# Nanobody variants against a DUF1659 domain-containing protein

The target is a DUF1659 domain-containing protein from Bacillaceae.

Target sequence: MMANGVLYSSTLKLSFDTGMNEKGEAVLKRKSYANIKTQSAADELFSAAKLIASLQVYPLQEVVREDAASLHE

Starting nanobody, numbered sequentially along the chain: QVQLVESGGGLVQAGGSLRLSCAASGSISIIYGMGWYRQAPGKERELVAAINSGGNTKYADSVKGRFTISRDNAKNTVYLQMNSLKPEDTAVYYCNFEARLPGRPPDDRDDYWGKGTPVTVSS

The predicted pose of the binder on its target:
């Protein structure tokens, strides 16, 4: 008897480096893209993130995929 | 676990130079920024210089033109070159890393601080 996980939700999060505040702390701006197709490969998502990054001025610092899965038998 | 170790402090005559180093030990997933702060007796800790992952720098007005922050990402090390030192630069200097450790959620980042290295500038 083995449980299986099935992705039902994927969110792509991009973090952009917008500089530093007056205290010298790094300031990031995050953009989230909900409802990403759960079958998307990491390479596809990273390529999309790079394209989005190329259309705006802040350097892309981090690309994260957040997934949620249901567990069932 | 991350430990920050400062080095390079000491006693120096006014007009002299010192180079501070701070290396992180342990595993770090991402470093968002690094910086140097100082605290003189009876005063609040203040920013001296900071550098973020993109290479942007920020300096306190009192040190501009005299101090230079730099980094070596391969060694997870930040440096502070301090030239033309003045007695008012006397303080304990602390390094700071803004980082996320492996296995932590993407929103979970913290500041890590060294124990400090004393700098005394005699007149």
């Amino acid at each position: 008897m083995m449980a299986n996980g099935v992705l039902y939700s994927s969110t792509l999060k991009l973090s952009f480096d917008t500089g530093m505040n007056e205290k010298g702390e790094a300031v990031l701006k995050r953009k989230s893209y909900a409802n990403i197709k759960t079958q998307s490969a990491a390479d596809e998502l990273f390529s999309a993130a790079k394209l989005i990054a190329s259309l705006q001025v802040y350097p892309l610092q981090e690309v994260v995929r957040e997934d949620a899965a249901s567990l069932h038998e | 676990q991350v430990q920050l170790v400062e080095s390079g402090g000491g006693l120096v005559q006014a007009g002299g130079s010192l180079r501070l180093s701070c290396a992180a030990s342990g595993s770090i997933s991402i470093i968002y920024g690094m910086g140097w702060y100082r605290q003189a007796p009876g005063k609040e800790r203040e920013l001296v210089a900071a550098i973020n992952s993109g290479g942007n720098t920020k300096y306190a007005d009192s040190v501009k033109g005299r101090f230079t922050i730099s980094r070596d990402n391969a060694k997870n090390t930040v440096y502070l070159q301090m030239n033309s030192l003045k007695p008012e630069d006397t303080a304990v200097y602390y390094c700071n890393f803004e980082a996320r450790l492996p296995g932590r959620p993407p929103d979970d980042r913290d500041d890590y601080w060294g124990k400090g290295t004393p700098v005394t500038v005699s007149s």

All structures and binding effects described here are computed, not measured.

## Round 1

The nanobody changes are I31->K in CDR1 and G54->L in CDR2. I31 grazes target Q61, and the G54 backbone hydrogen-bonds to target D17. For this variant, the predicted strength of binding shrinks. No reliable pose emerges, although leucine may crowd the backbone's approach to D17.

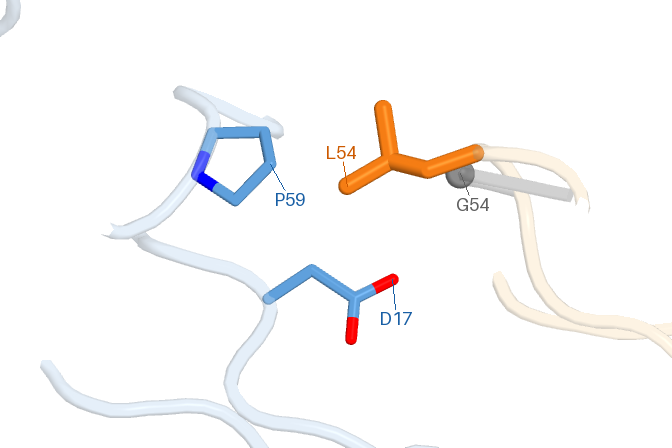
G54->L near target D17 and P59, with old side chains gray, new ones orange and target residues blue. In every panel, a dashed line is a polar contact in that particular model; the discussion ignores those that don't recur across predictions.

## Round 2

I30->R and K58->Y replace residues lying against target E62 and E22, respectively. In prediction, the mutant looks like a large step backward. Its placement is uncertain, but losing a positive charge beside acidic E22 may contribute.

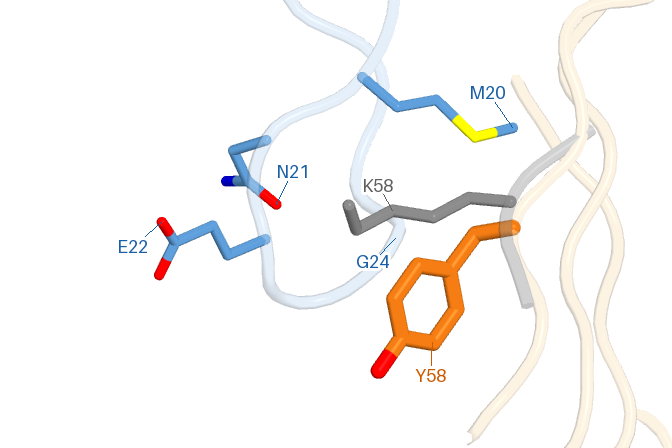
K58->Y with target M20, N21, E22 and G24.

## Round 3

Y32->H accompanies E98->I in CDR3. Y32 rests on target L28 and Q61 and hydrogen-bonds to E62; E98 lies against target E25 and bonds to the A26 backbone. The computed result is a loss relative to the parent sequence. No dependable pose is available, though isoleucine's side chain cannot form hydrogen bonds.

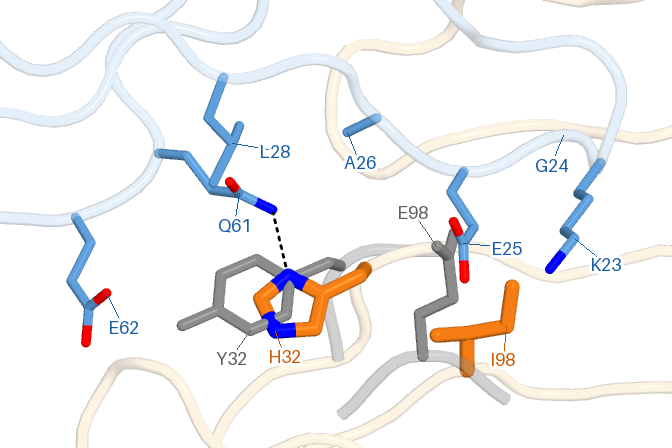
Y32->H and E98->I near target E25, A26, L28, Q61 and E62.

## Round 4

Y32->W enlarges the ring beside target L28, Q61 and E62, while K58->A trims the lysine beside target E22. Predicted binding shrinks sharply, and the pose is unresolved. Both replacements of K58 accompany large losses, suggesting that it matters, although neither is tested alone.

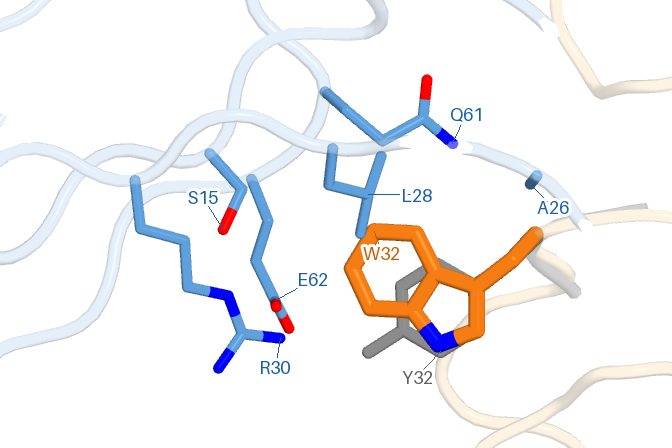
Y32->W among target L28, R30, Q61 and E62.

## Round 5

The changes are N52->T and E98->Q. N52 hydrogen-bonds to target D17 and contacts M20, while E98 meets target E25 and the A26 backbone. The modelled mutant looks like an improvement, and both changes enter the parent sequence.

T52 keeps the bond and nestles against target D17, G19, M20 and A26. Q98 bonds to the backbones of target G24 and A26. Nearby, nanobody A50 reaches target M20, and nanobody N56 engages target D17 and G19. Threonine's methyl group may improve packing, while glutamine probably relieves repulsion from target E25 and can donate hydrogen bonds.

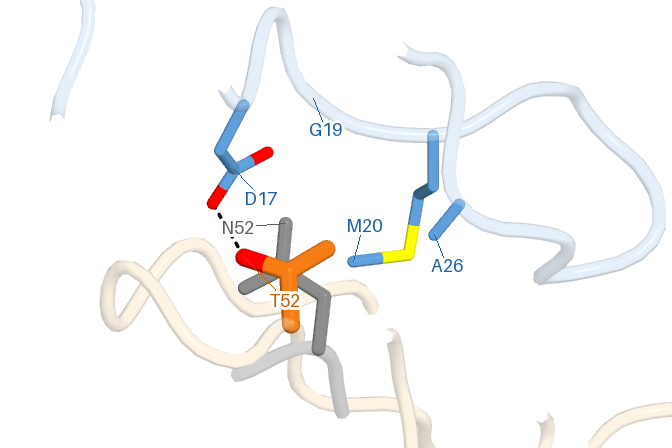
N52->T with target D17, G19, M20 and A26.

## Round 6

Y32->D and S53->F alter residues that both touch and hydrogen-bond to target Q61; Y32 also contacts target L28 and E62. The computed result is a gain over the parent sequence, and both are carried forward.

D32 hydrogen-bonds to Q61 and F53 lies against it, although nanobody N56 loses its bond to target D17. A short acceptor and an aromatic face may suit the glutamine in complementary ways.

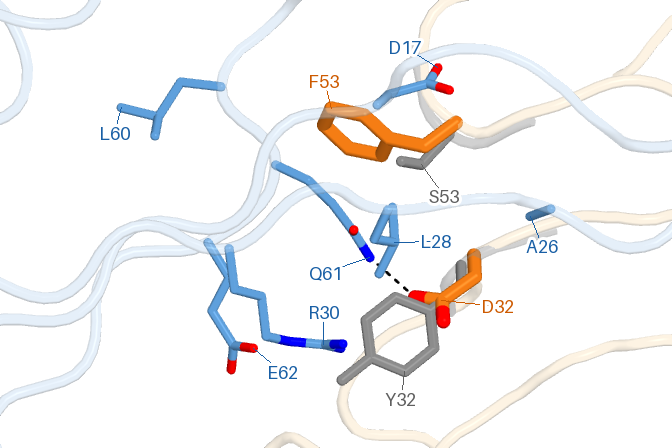
Y32->D and S53->F near target L28, Q61 and E62.

## Round 7

G55->V alters a residue at the margin of target D17, and R109->Y replaces a hydrogen-bond donor to the target A26 backbone. The predicted strength of binding falls.

V55 remains marginal, and Y109 finds no stable partner. Nanobody Q98 loses its bond to target G24, and nanobody K58 its salt bridge to target E22. Tyrosine probably cannot reproduce arginine's flexible reach.

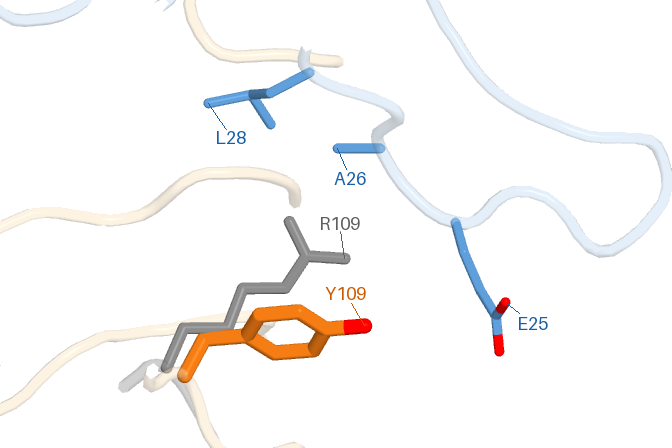
R109->Y with target E25, A26 and L28.

## Round 8

D32->N and R100->Q neutralize residues that form, respectively, a hydrogen bond to target Q61 and a salt bridge to target E62. In prediction, this looks like a step backward. Both new amides only brush the target, suggesting that polarity without charge is insufficient here.

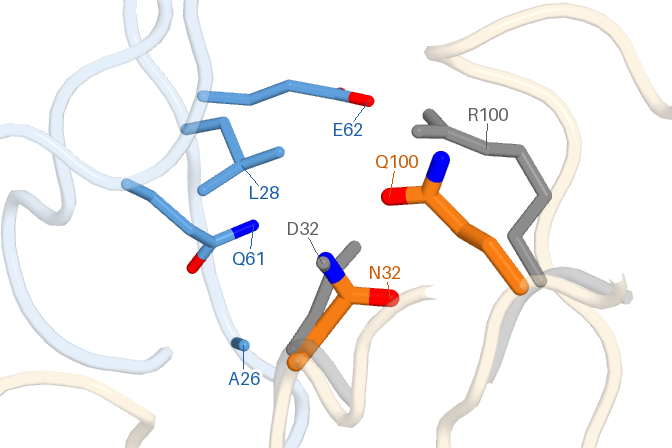
D32->N and R100->Q with target A26, L28, Q61 and E62.

## Round 9

I31->Q changes a residue with no persistent contact, and D32->T changes a hydrogen-bond partner of target Q61. The computed result is a large loss relative to the parent sequence.

The Q31 backbone bonds to Q61, and nanobody N56 regains target D17, but T32 only skims the surface. Threonine may be too short to replace the carboxylate.

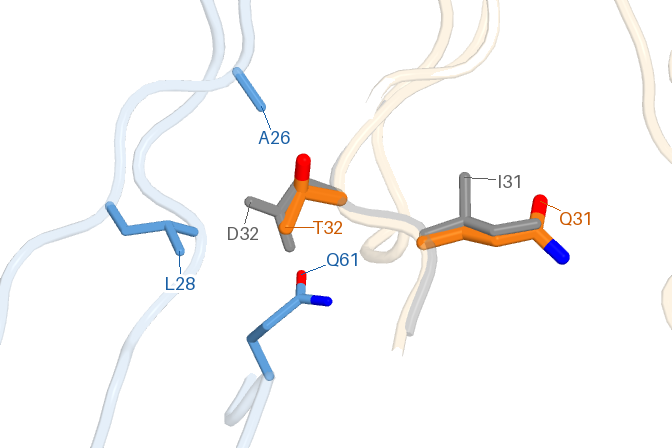
D32->T and I31->Q with target A26, L28 and Q61.

## Round 10

The changes are S29->R in CDR1 and T57->I in CDR2. S29 has no lasting contact, and T57 grazes target M20. Predicted binding grows stronger, and both join the parent sequence.

R29 forms a salt bridge with target E62, while I57 remains peripheral. The new charge pair is the likelier cause, apparently outweighing the lost bridge from nanobody K58 to target E22 and the approach of nanobody R100 to like-charged target R30.

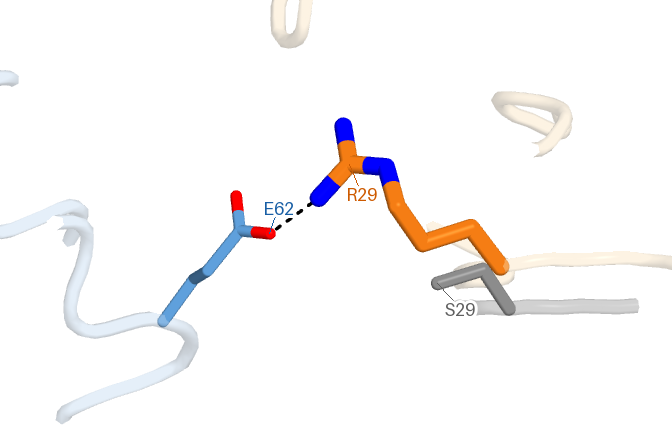
S29->R with target E62.

## Round 11

A50->F enlarges a residue against target M20, and F53->S removes the ring against target Q61. The modelled mutant looks like a major step backward.

Both positions keep their partners, but nanobody L47 and K58 lose their packing on target G24 and E22. F50 may wedge that region away, while serine offers Q61 less surface.

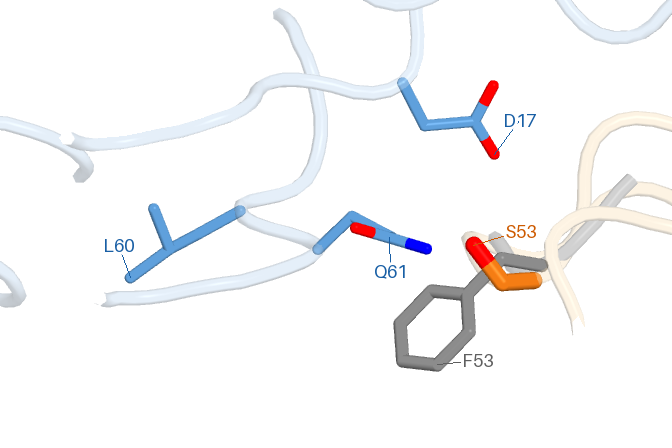
F53->S with target D17, L60 and Q61.

## Round 12

T52->I and F53->Q replace the hydroxyl bonded to target D17 and the ring against target Q61. The computed result is a large loss.

I52 contacts target G19, M20 and A26, but D17 loses its bonds to nanobody positions 52 and 54. Q53 gains a hydrogen bond to Q61, which seems insufficient to offset losing the hydroxyl and the ring.

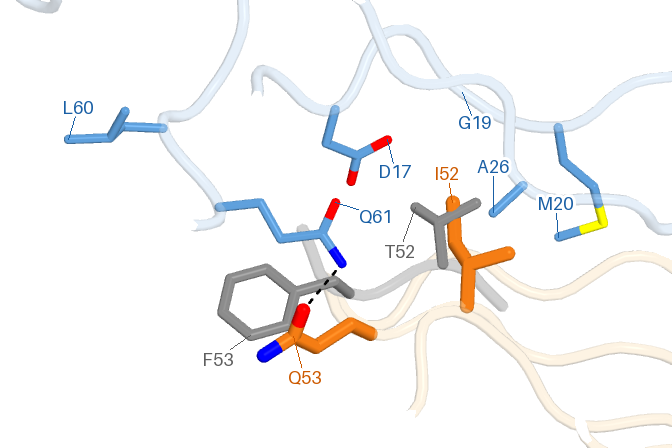
T52->I and F53->Q near target D17, G19, M20 and Q61.

## Round 13

G33->L and N56->R enlarge residues that brush target A26 and rest on target G19, respectively. The predicted strength of binding persists, and neither is adopted.

L33 fits against target M20 and A26, and R56 stays on G19. However, nanobody Y37, L47 and K58 lose contacts along target E22 to G24, perhaps cancelling the added packing.

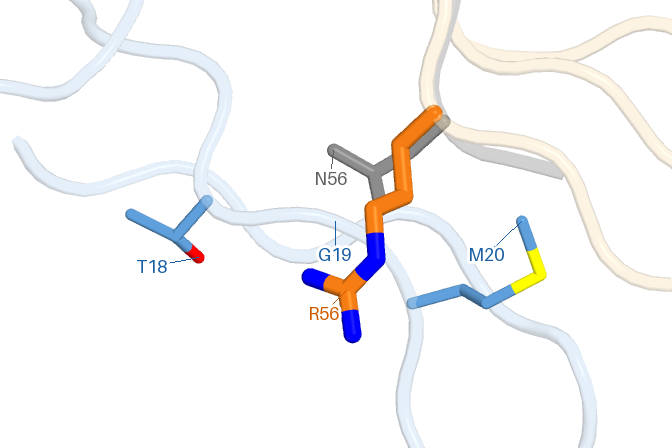
N56->R with target T18, G19 and M20.

## Round 14

F53->Y and N56->Q modify residues lying on target Q61 and G19. In prediction, the mutant looks equivalent to the parent sequence, which is retained.

Y53 still covers Q61, while Q56 only skims target D17 to M20. Keeping the aromatic ring seems more important than packing at position 56.

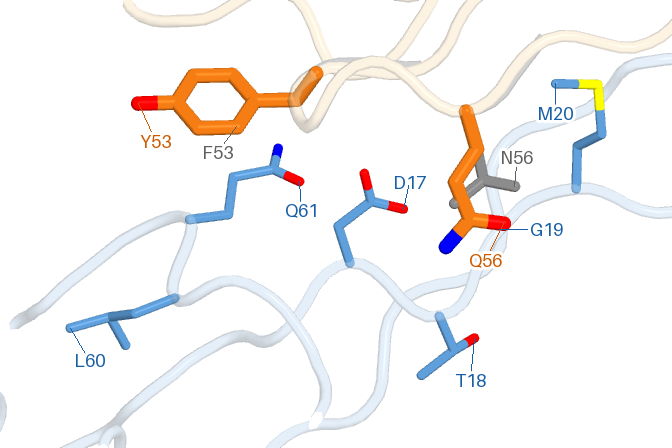
F53->Y and N56->Q near target D17, G19, M20 and Q61.

## Round 15

F53->I replaces the ring on target Q61. R100->Q replaces an arginine paired with target E62 but also close to target R30. The computed result is a large loss relative to the parent sequence.

I53 still contacts Q61, but Q100 scarcely reaches E62. The salt bridge may be worth its nearby repulsion, and isoleucine may substitute poorly for a flat ring.

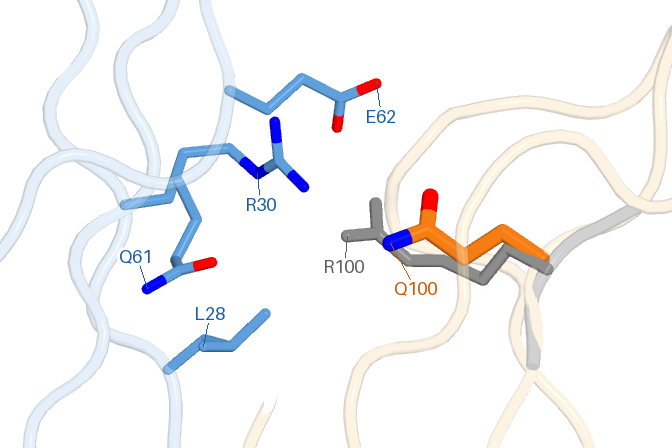
R100->Q with target L28, R30, Q61 and E62.

## Round 16

D32->G removes a side chain that touches target L28 and bonds to Q61, while I51->L alters one grazing target M20. Predicted binding shrinks sharply.

G32 and L51 make only glancing contacts. Nanobody I30 slips from target Q61 and E62, and nanobody A50 from target M20. D32 may help hold CDR1 in position.

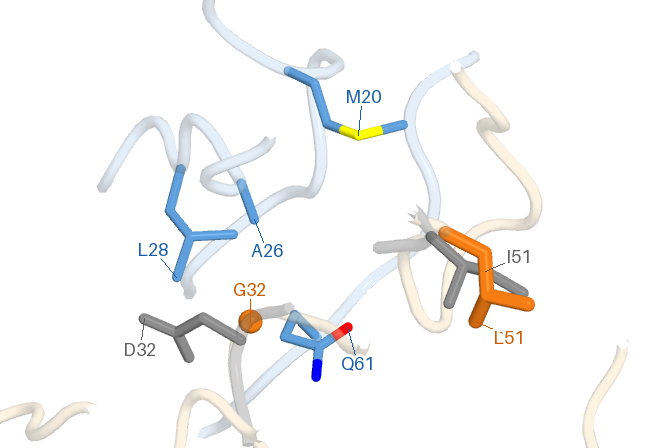
D32->G and I51->L with target M20, A26, L28 and Q61.

## The best design and what the target favors

The best design comes from round 10 and carries S29->R, Y32->D, N52->T, S53->F, T57->I and E98->Q. It is predicted to bind far better than the starting nanobody, with moderate confidence in its interface.

Final sequence: QVQLVESGGGLVQAGGSLRLSCAASGSIRIIDGMGWYRQAPGKERELVAAITFGGNIKYADSVKGRFTISRDNAKNTVYLQMNSLKPEDTAVYYCNFQARLPGRPPDDRDDYWGKGTPVTVSS

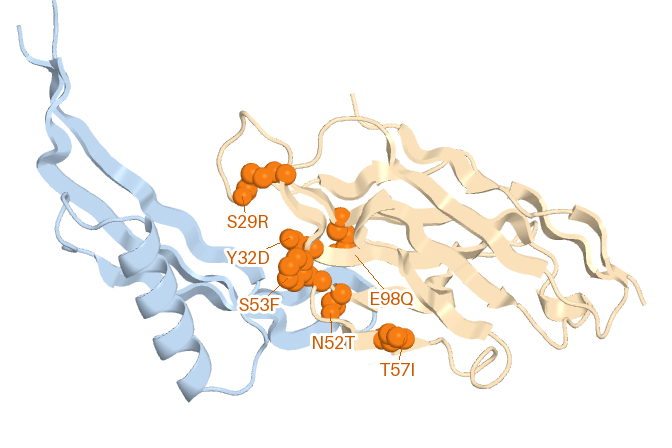
The whole final complex, with the target pale blue, the nanobody pale orange and side chains differing from the start as orange spheres.

Because changes come in pairs, individual preferences remain inferences. Around target Q61, the predictions favor aspartate at nanobody position 32 and phenylalanine or tyrosine at 53. For target E62, they favor arginines at nanobody positions 29 and 100, with I30 packed alongside.

Along target D17 to A26, the favored nanobody residues are a small hydroxyl-bearing T52, glycine at 54, a compact A50 and lysine at 58. Neutral Q98 and flexible R109 bond to the target backbone. Framework Y37 and L47 hold target K23 and G24, and nanobody D107 pairs with target R30, although these three nanobody positions are never varied.

The predictions disfavor removing the charge at nanobody position 32, 58 or 100, losing the ring at 53, adding bulk at 50 or 54, and placing purely hydrophobic side chains at 52 or 98.